Reading a minibinder's interface with a DUF6140 family protein

The starting design is an 80-residue minibinder that rests against its target, a DUF6140 family protein from Bacteroidales, by way of a loop and its second helix. All the structures and binding outcomes described here come from computer prediction, and none has been measured.

The target sequence is: MALFKVSVIRSYRGPSVVIEPGMSVQVSQFQLIDPVCFNGGQSVQDAFMRIYGIDLKKAGLLNVAYLRSERIG

The starting binder sequence is: GGIDLNKIYEITFDDGKSIRVRGKILRAFVRVERKKYPNFPDDLSAEETVEAMRQVLQAKRDESEAAMAAFMAEVEAVAQ

Predicted complex (target, then binder):
Amino acid sequence: MALFKVSVIRSYRGPSVVIEPGMSVQVSQFQLIDPVCFNGGQSVQDAFMRIYGIDLKKAGLLNVAYLRSERIG
Amino acid sequence: GGIDLNKIYEITFDDGKSIRVRGKILRAFVRVERKKYPNFPDDLSAEETVEAMRQVLQAKRDESEAAMAAFMAEVEAVAQ
């Protein structure tokens, strides 16, 4: 079981969504694979929706240009 | 700066192994990502592009060598 911190590394300002550095979520998973890239990033999508109310997939932001993952446990 | 299409860029994985790609491969990677993600930026520096590509390739390699090879084939096809 691995714990990842997934952080915003690039600002985005759109009509329906704003993200900025300093925003982050924590996700856990069995796989030692970048959660942004694993299973379509579903765990990261769910966490951002729960914590910030942001639909990253709909906004086209669920990718490595905006998000960085770091294993923290 | 921007991507120099003819320069060789080195992508280094977590275990220290590396691959080398020409800048046209980095540009193709950006095109692949922009097809998937409409707001994927088109103004990344070469260094930011190398790191973004490294993250995707590292994840593919962690899944399997076949997944990494398939992703590289997709990027190479776009580079043509």

In the binder's loop, Tyr37 lies against the target's Leu62 and Asn63, Phe40 against its Asn63 and Ala65, and Pro41 against its Arg10, Ala65 and Tyr66. The binder's Asn39 hydrogen-bonds to the target's Tyr12, Ala59 and Tyr66, while its Asp43 and Glu48 form salt bridges with the target's Arg10. Along the second helix, Gln55 and Val56 meet the target's Val64, Gln55 also reaches Arg68, and the binder's own Ala59 touches the target's Cys37.

Each candidate carries replacements in the binder and is compared with the template, meaning the best design so far. At first that is the starting design.

Relative to the template, would V50R with A52H be expected to raise or lower binding? Neither; it would likely stay about the same. Position 50, in the second helix, has no steady contact as valine or arginine. Nearby, Ala52 only grazes the target's Val64, whereas histidine lies against Val64 and Ala65 and hydrogen-bonds to the Val64 backbone. The added contact brings no evident gain, and the template stays.

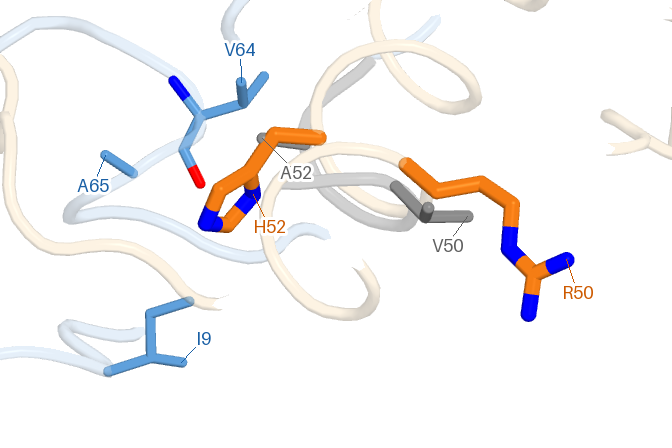
A52H and V50R near the target's Ile9, Val64 and Ala65, with old side chains in gray, new ones in orange and target residues in blue. Only one of the repeated predictions is pictured each time, with dashes for its possible hydrogen bonds; the text follows the consensus of the predictions, so the two can differ.

Would D43P be a step backward for this binder? Yes, predicted binding worsens. Asp43 offers a negative charge to the target's Arg10, and proline makes no steady contact in its place. The lost salt bridge may contribute, as may proline's restriction of the loop backbone. The replacement is dropped.

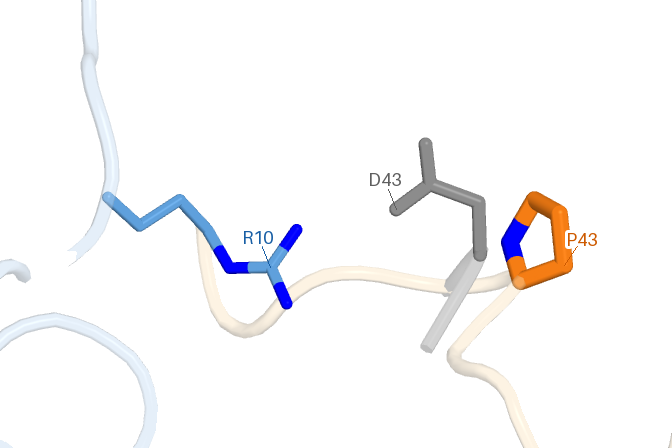
D43P beside the target's Arg10.

Which word fits the predicted binding of a candidate with L44W and E48Y, stronger or weaker? Weaker, by a large margin. The loop's Leu44 hardly reaches the target's Arg10, while tryptophan presses against both Arg10 and Ala65. However, Tyr48 gives up the glutamate's salt bridge to Arg10, and the binder's Pro41 loses touch with the target's Tyr66. The bulky tryptophan may displace the loop, but the two effects cannot be separated. Neither replacement is kept.

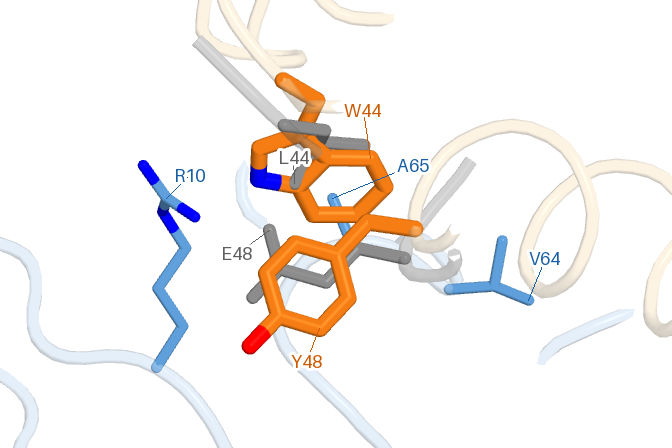
L44W and E48Y with the target's Arg10, Val64 and Ala65.

Suppose a colleague thinks Y37N binds more poorly than the template; does the prediction agree? No, modelled binding is comparable. The tyrosine's contacts with the target's Leu62 and Asn63 disappear, and the smaller asparagine settles against Gly60. An aromatic ring seems dispensable at this loop position, although the template stays as it is.

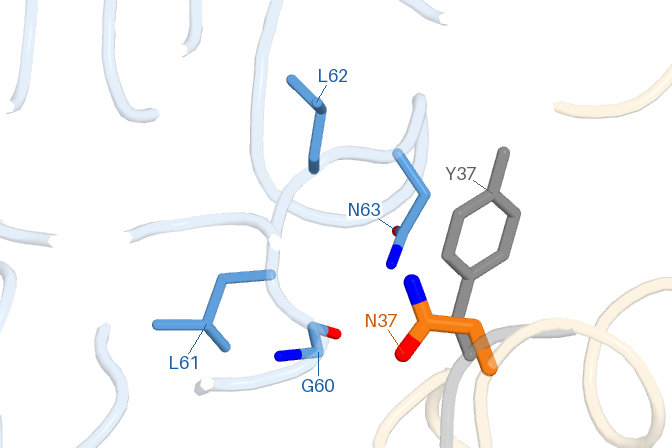
Y37N beside the target's Gly60, Leu61, Leu62 and Asn63.

Hypothetically, would F40I with P41K make this binder worse or better? Much worse, in the prediction. In the template these loop neighbours together cover the target's Arg10, Asn63, Ala65 and Tyr66. The candidate cannot be placed reliably on the target, so there are no new contacts to read. Trading a flat ring for a branched chain, and a rigid proline for a flexible positive one near Arg10, could each do harm. Both are discarded.

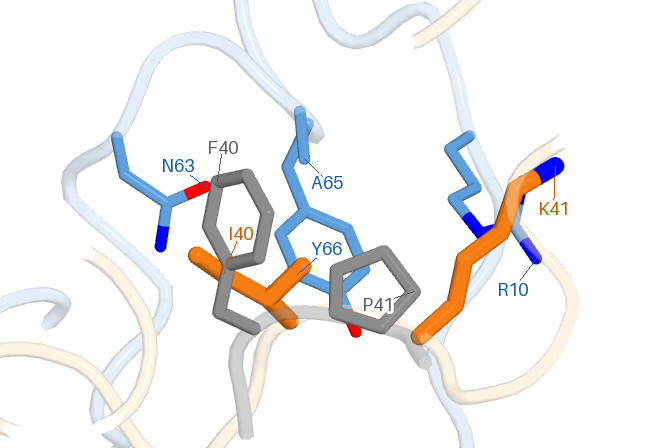
F40I and P41K, laid onto the template's pose, with the target's Arg10, Asn63, Ala65 and Tyr66.

Can R31K with Y37D be regarded as beneficial for engaging the target? Yes, the pair is predicted to help. Position 31, in the first helix, has no steady contact before or after. Asp37 exchanges the tyrosine's packing for a hydrogen bond to the target's Asn63, whose amide suits a carboxylate partner.

The rest of the loop adjusts too. The binder's Asn39 leaves the target's Tyr12 and Ala59 for Gly60, and its Leu44 settles against Arg10 and Ala65. Asp37 is the likelier source of the gain because it touches the target, though it is not tested alone. This candidate becomes the template, with both replacements.

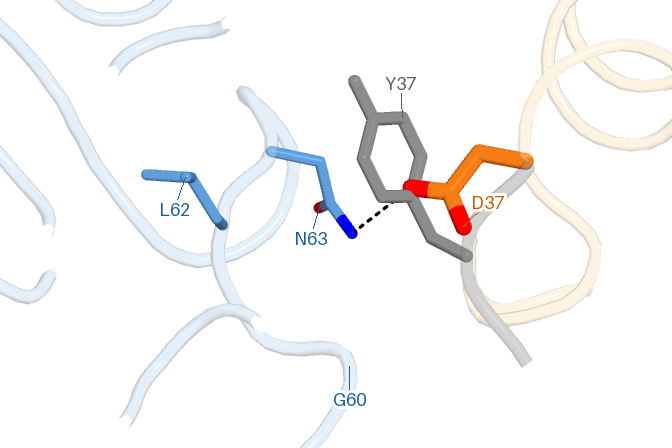
Y37D with the target's Gly60, Leu62 and Asn63.

Should A59V with D62E be expected to raise or lower binding? Lower it, most likely, and sharply. In the second helix, Ala59 touches the target's Cys37, and valine reaches Asp34 as well. Asp62 brushes the target's Leu32 and Ile33, while glutamate brushes only Leu32. These small shifts do not explain so large a loss, though valine may crowd a close fit and favors helices less than alanine does. The template is retained.

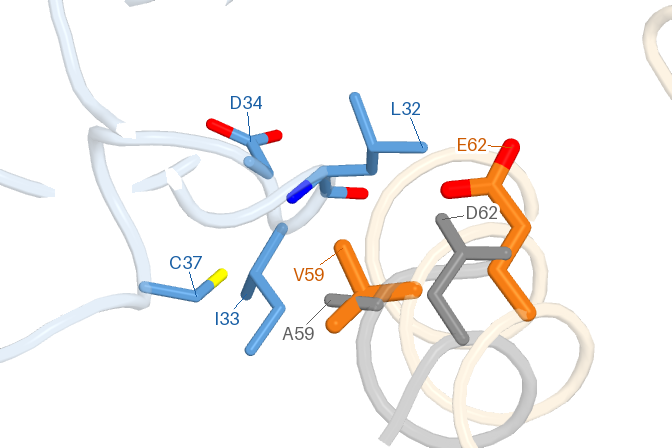
A59V and D62E with the target's Leu32, Ile33, Asp34 and Cys37.

Is Q55R a step backward? No, it is a large step forward in predicted binding. In the template, Gln55 of the second helix hydrogen-bonds to the backbone of the target's Val64 and lies against Val64 and Arg68. Arginine gives up Arg68 but keeps the Val64 interactions, adding a salt bridge with Asp34 and a hydrogen bond to the Leu67 backbone. Its length and its positive, hydrogen-donating tip plausibly suit a site lined by a carboxylate and backbone carbonyls.

Meanwhile the binder's Asn39 returns from the target's Gly60 to Tyr12, its Asp37 picks up Gly60, and its Leu44 eases away from Arg10 and Ala65. As the sole replacement, Q55R earns the credit and joins the template.

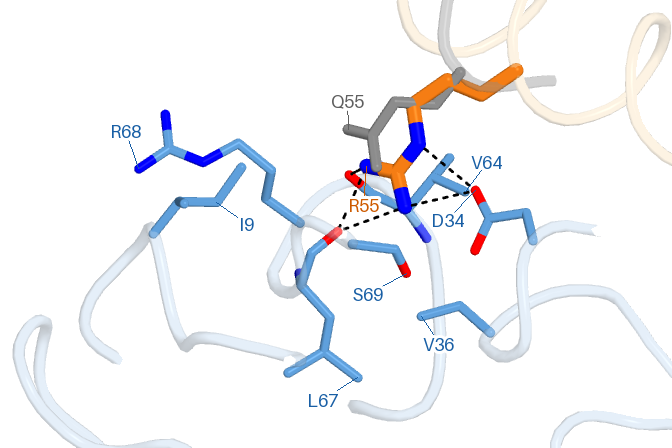
Q55R among the target's Asp34, Val36, Val64, Leu67 and Arg68.

Is modelled binding stronger or weaker with D37E and D43G? Weaker. Glu37 keeps the charge and the contact with the target's Gly60 but loses the hydrogen bond to Asn63, perhaps because it is too long. Gly43 loses the salt bridge to the target's Arg10 and may loosen the loop. The binder's Glu48, which no longer pairs with Arg10 in the template, does so again here. Either replacement could be responsible, and neither is carried forward.

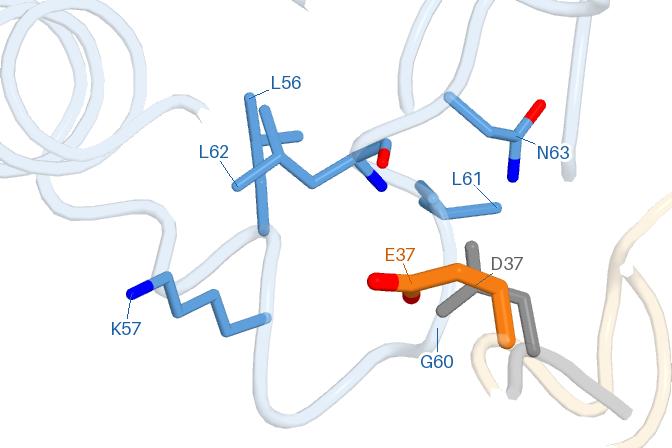
D37E near the target's Gly60, Leu62 and Asn63.

Is it true that a candidate with N39L and F40Q is expected to bind more poorly than the template? Yes, far more poorly. Asn39 lies against the target's Tyr12 and hydrogen-bonds to it, to the Ala59 backbone and, through its own backbone, to Tyr66. Leucine merely touches the target's Ala59. Gln40 skims Gly60, Asn63 and Tyr66, where phenylalanine sits firmly on Asn63 and Ala65. The loop loses both polar and nonpolar contacts, so this comparison cannot divide the blame. The template stands.

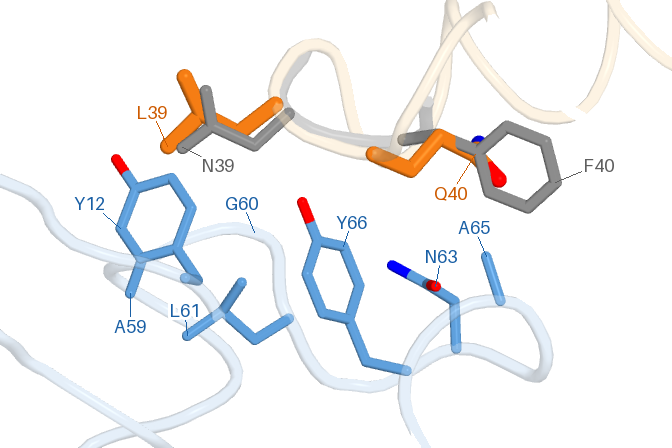
N39L and F40Q with the target's Tyr12, Ala59, Asn63, Ala65 and Tyr66.

Would F40I with A52E leave this binder worse or better at binding? Far worse, by prediction. The template's Phe40 covers the target's Asn63 and Ala65 and its Ala52 grazes Val64, but the candidate has no dependable placement. F40I has now appeared twice with this result, which casts suspicion on it, although a new negative charge at position 52 could also matter. The pair is set aside.

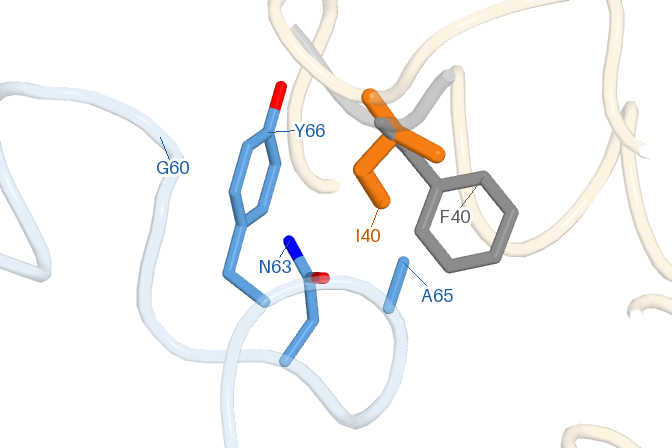
F40I, laid onto the template's pose, with the target's Gly60, Asn63, Ala65 and Tyr66.

Can F40Q alone be considered beneficial? No, it is predicted to be highly detrimental. Glutamine still meets the target's Asn63 but no longer covers Ala65. This isolates position 40 and suggests that the site needs the broad nonpolar face of phenylalanine, which neither glutamine nor isoleucine supplies. It could also account for the earlier loss alongside N39L. Phe40 stays.

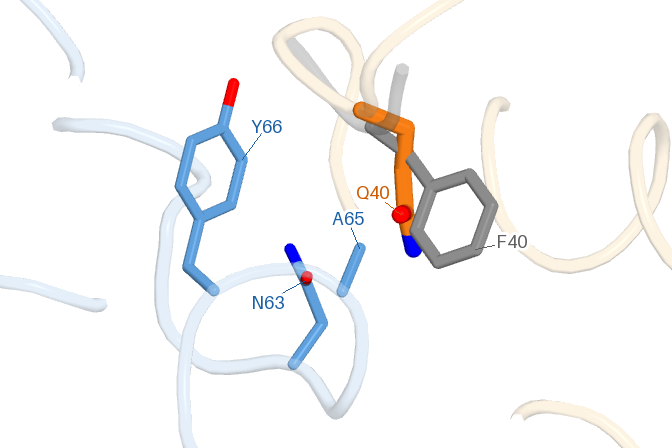
F40Q with the target's Asn63, Ala65 and Tyr66.

Would A52S with E63Y be expected to raise or lower binding? Neither; little change is likely. Ser52 only skims the target's Val64 and Ala65, much as alanine skims Val64. Farther along the second helix, Glu63 rests on the target's Phe38, and tyrosine extends that contact to Ile33. A ring suits such nonpolar neighbours in principle, yet no benefit shows, and the template is unchanged.

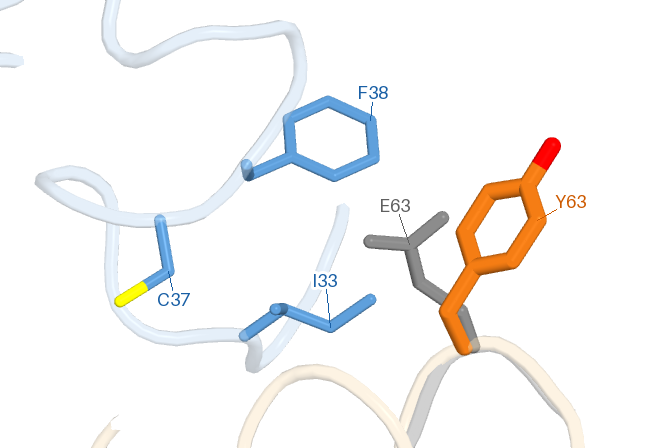
E63Y beside the target's Ile33, Cys37 and Phe38.

Would N39V set this binder back? No, in predicted binding it is more like standing still. Valine gives up the hydrogen bonds to the target's Tyr12 and Ala59, but lies against Tyr12 and Gly60 and preserves the backbone hydrogen bond to Tyr66. The asparagine's polar bonds therefore seem replaceable when a compact side chain keeps the loop seated. With no gain, the template keeps Asn39.

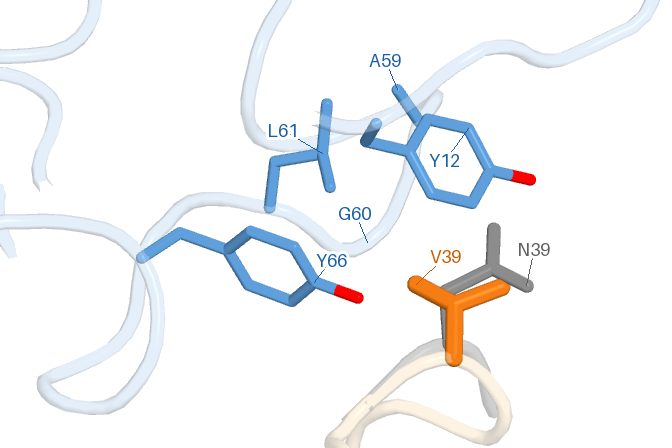
N39V with the target's Tyr12, Ala59, Gly60 and Tyr66.

Does K17G with E63Q give stronger or weaker modelled binding? Neither; it is about equal. Position 17, in the binder's second strand, has no steady contact either way. Gln63 loses the glutamate's contact with the target's Phe38 and only brushes Ile33 and Cys37. Since both more and less contact are tolerated at position 63, it seems to contribute little. Neither replacement is adopted.

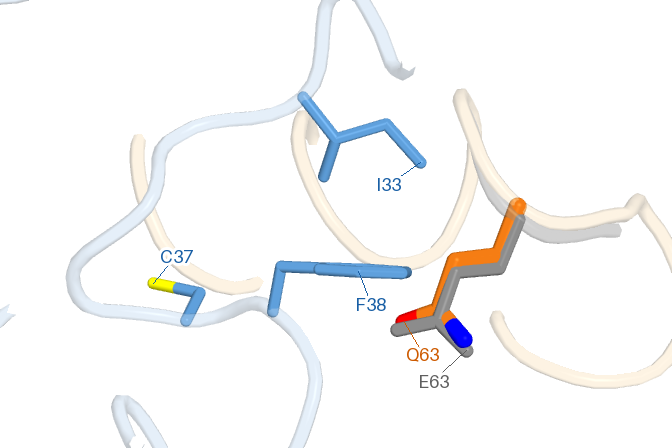
E63Q beside the target's Ile33, Cys37 and Phe38.

If a colleague expects D43S with L44M to bind more poorly than the template, does the prediction agree? No, computed binding is comparable. Ser43 loses the salt bridge to the target's Arg10, but Met44 lies more closely against that arginine than leucine does, and the binder's Glu48 pairs with it. The Asp43 bridge is thus dispensable in this setting. Glu48 also steps in for the weaker candidate containing D43G, so that substitute alone cannot explain the tolerance; methionine's contact or serine's milder effect on the backbone may help. The template remains.

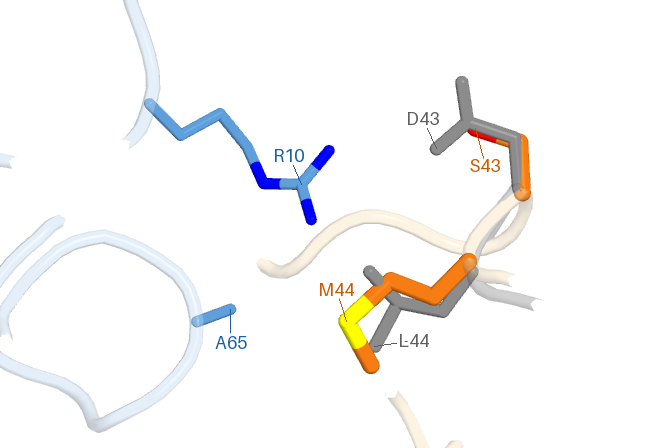
L44M and D43S with the target's Arg10 and Ala65.

Would P41R make this binder worse or better? Much worse, according to the prediction. Arginine still touches the target's Arg10 and Tyr66, but loses Ala65 and brings its positive charge close to Arg10. The binder's Asp43 loses its salt bridge, and new contacts from Glu48 to the target's Arg10 and from Phe40 to its Val64 do not make up the difference. Charge repulsion and the loss of proline's rigidity are plausible causes, and both fit the earlier candidate containing P41K. Pro41 stays.

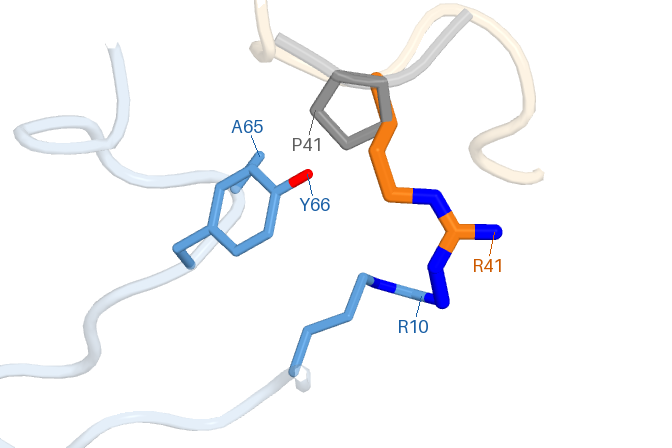
P41R with the target's Arg10, Ala65 and Tyr66.

The best design overall carries R31K, Y37D and Q55R. It is predicted to bind far better than the starting design, and its interface is modelled with confidence.

Its sequence is: GGIDLNKIYEITFDDGKSIRVRGKILRAFVKVERKKDPNFPDDLSAEETVEAMRRVLQAKRDESEAAMAAFMAEVEAVAQ

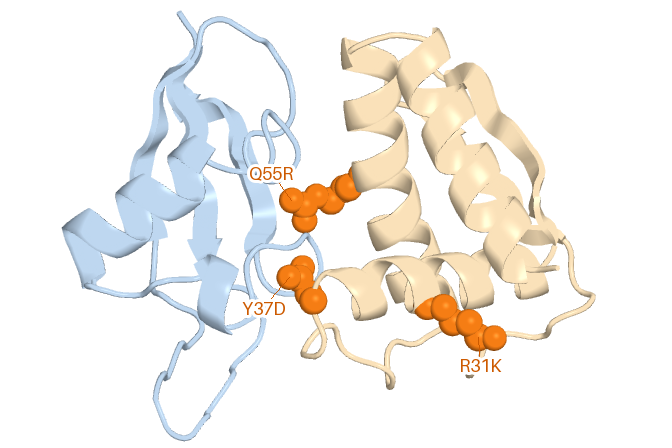
The whole final complex, with the target in pale blue, the binder in pale orange and the side chains that differ from the start as orange spheres.

For this target, the predictions favor a binder with arginine at position 55, reaching the target's Asp34 and the backbone of Val64 and Leu67. They favor the aromatic Phe40 and the compact, rigid Pro41 over the patch formed by the target's Arg10, Asn63, Ala65 and Tyr66. With less certainty, they favor a short acidic side chain at position 37 to hydrogen-bond with the target's Asn63, and a small one at position 59 beside its Cys37. Position 39 accepts asparagine or valine, both of which keep the backbone bond to the target's Tyr66, and an acidic partner for the target's Arg10 can apparently come from position 43 or 48.

The predictions argue against giving up the ring at position 40, putting a positive charge at 41, putting proline at 43, or combining bulky aromatics at 44 and 48. Extra contact at positions 52 and 63 shows no predicted reward, so a larger contact surface alone is a poor guide to a better design.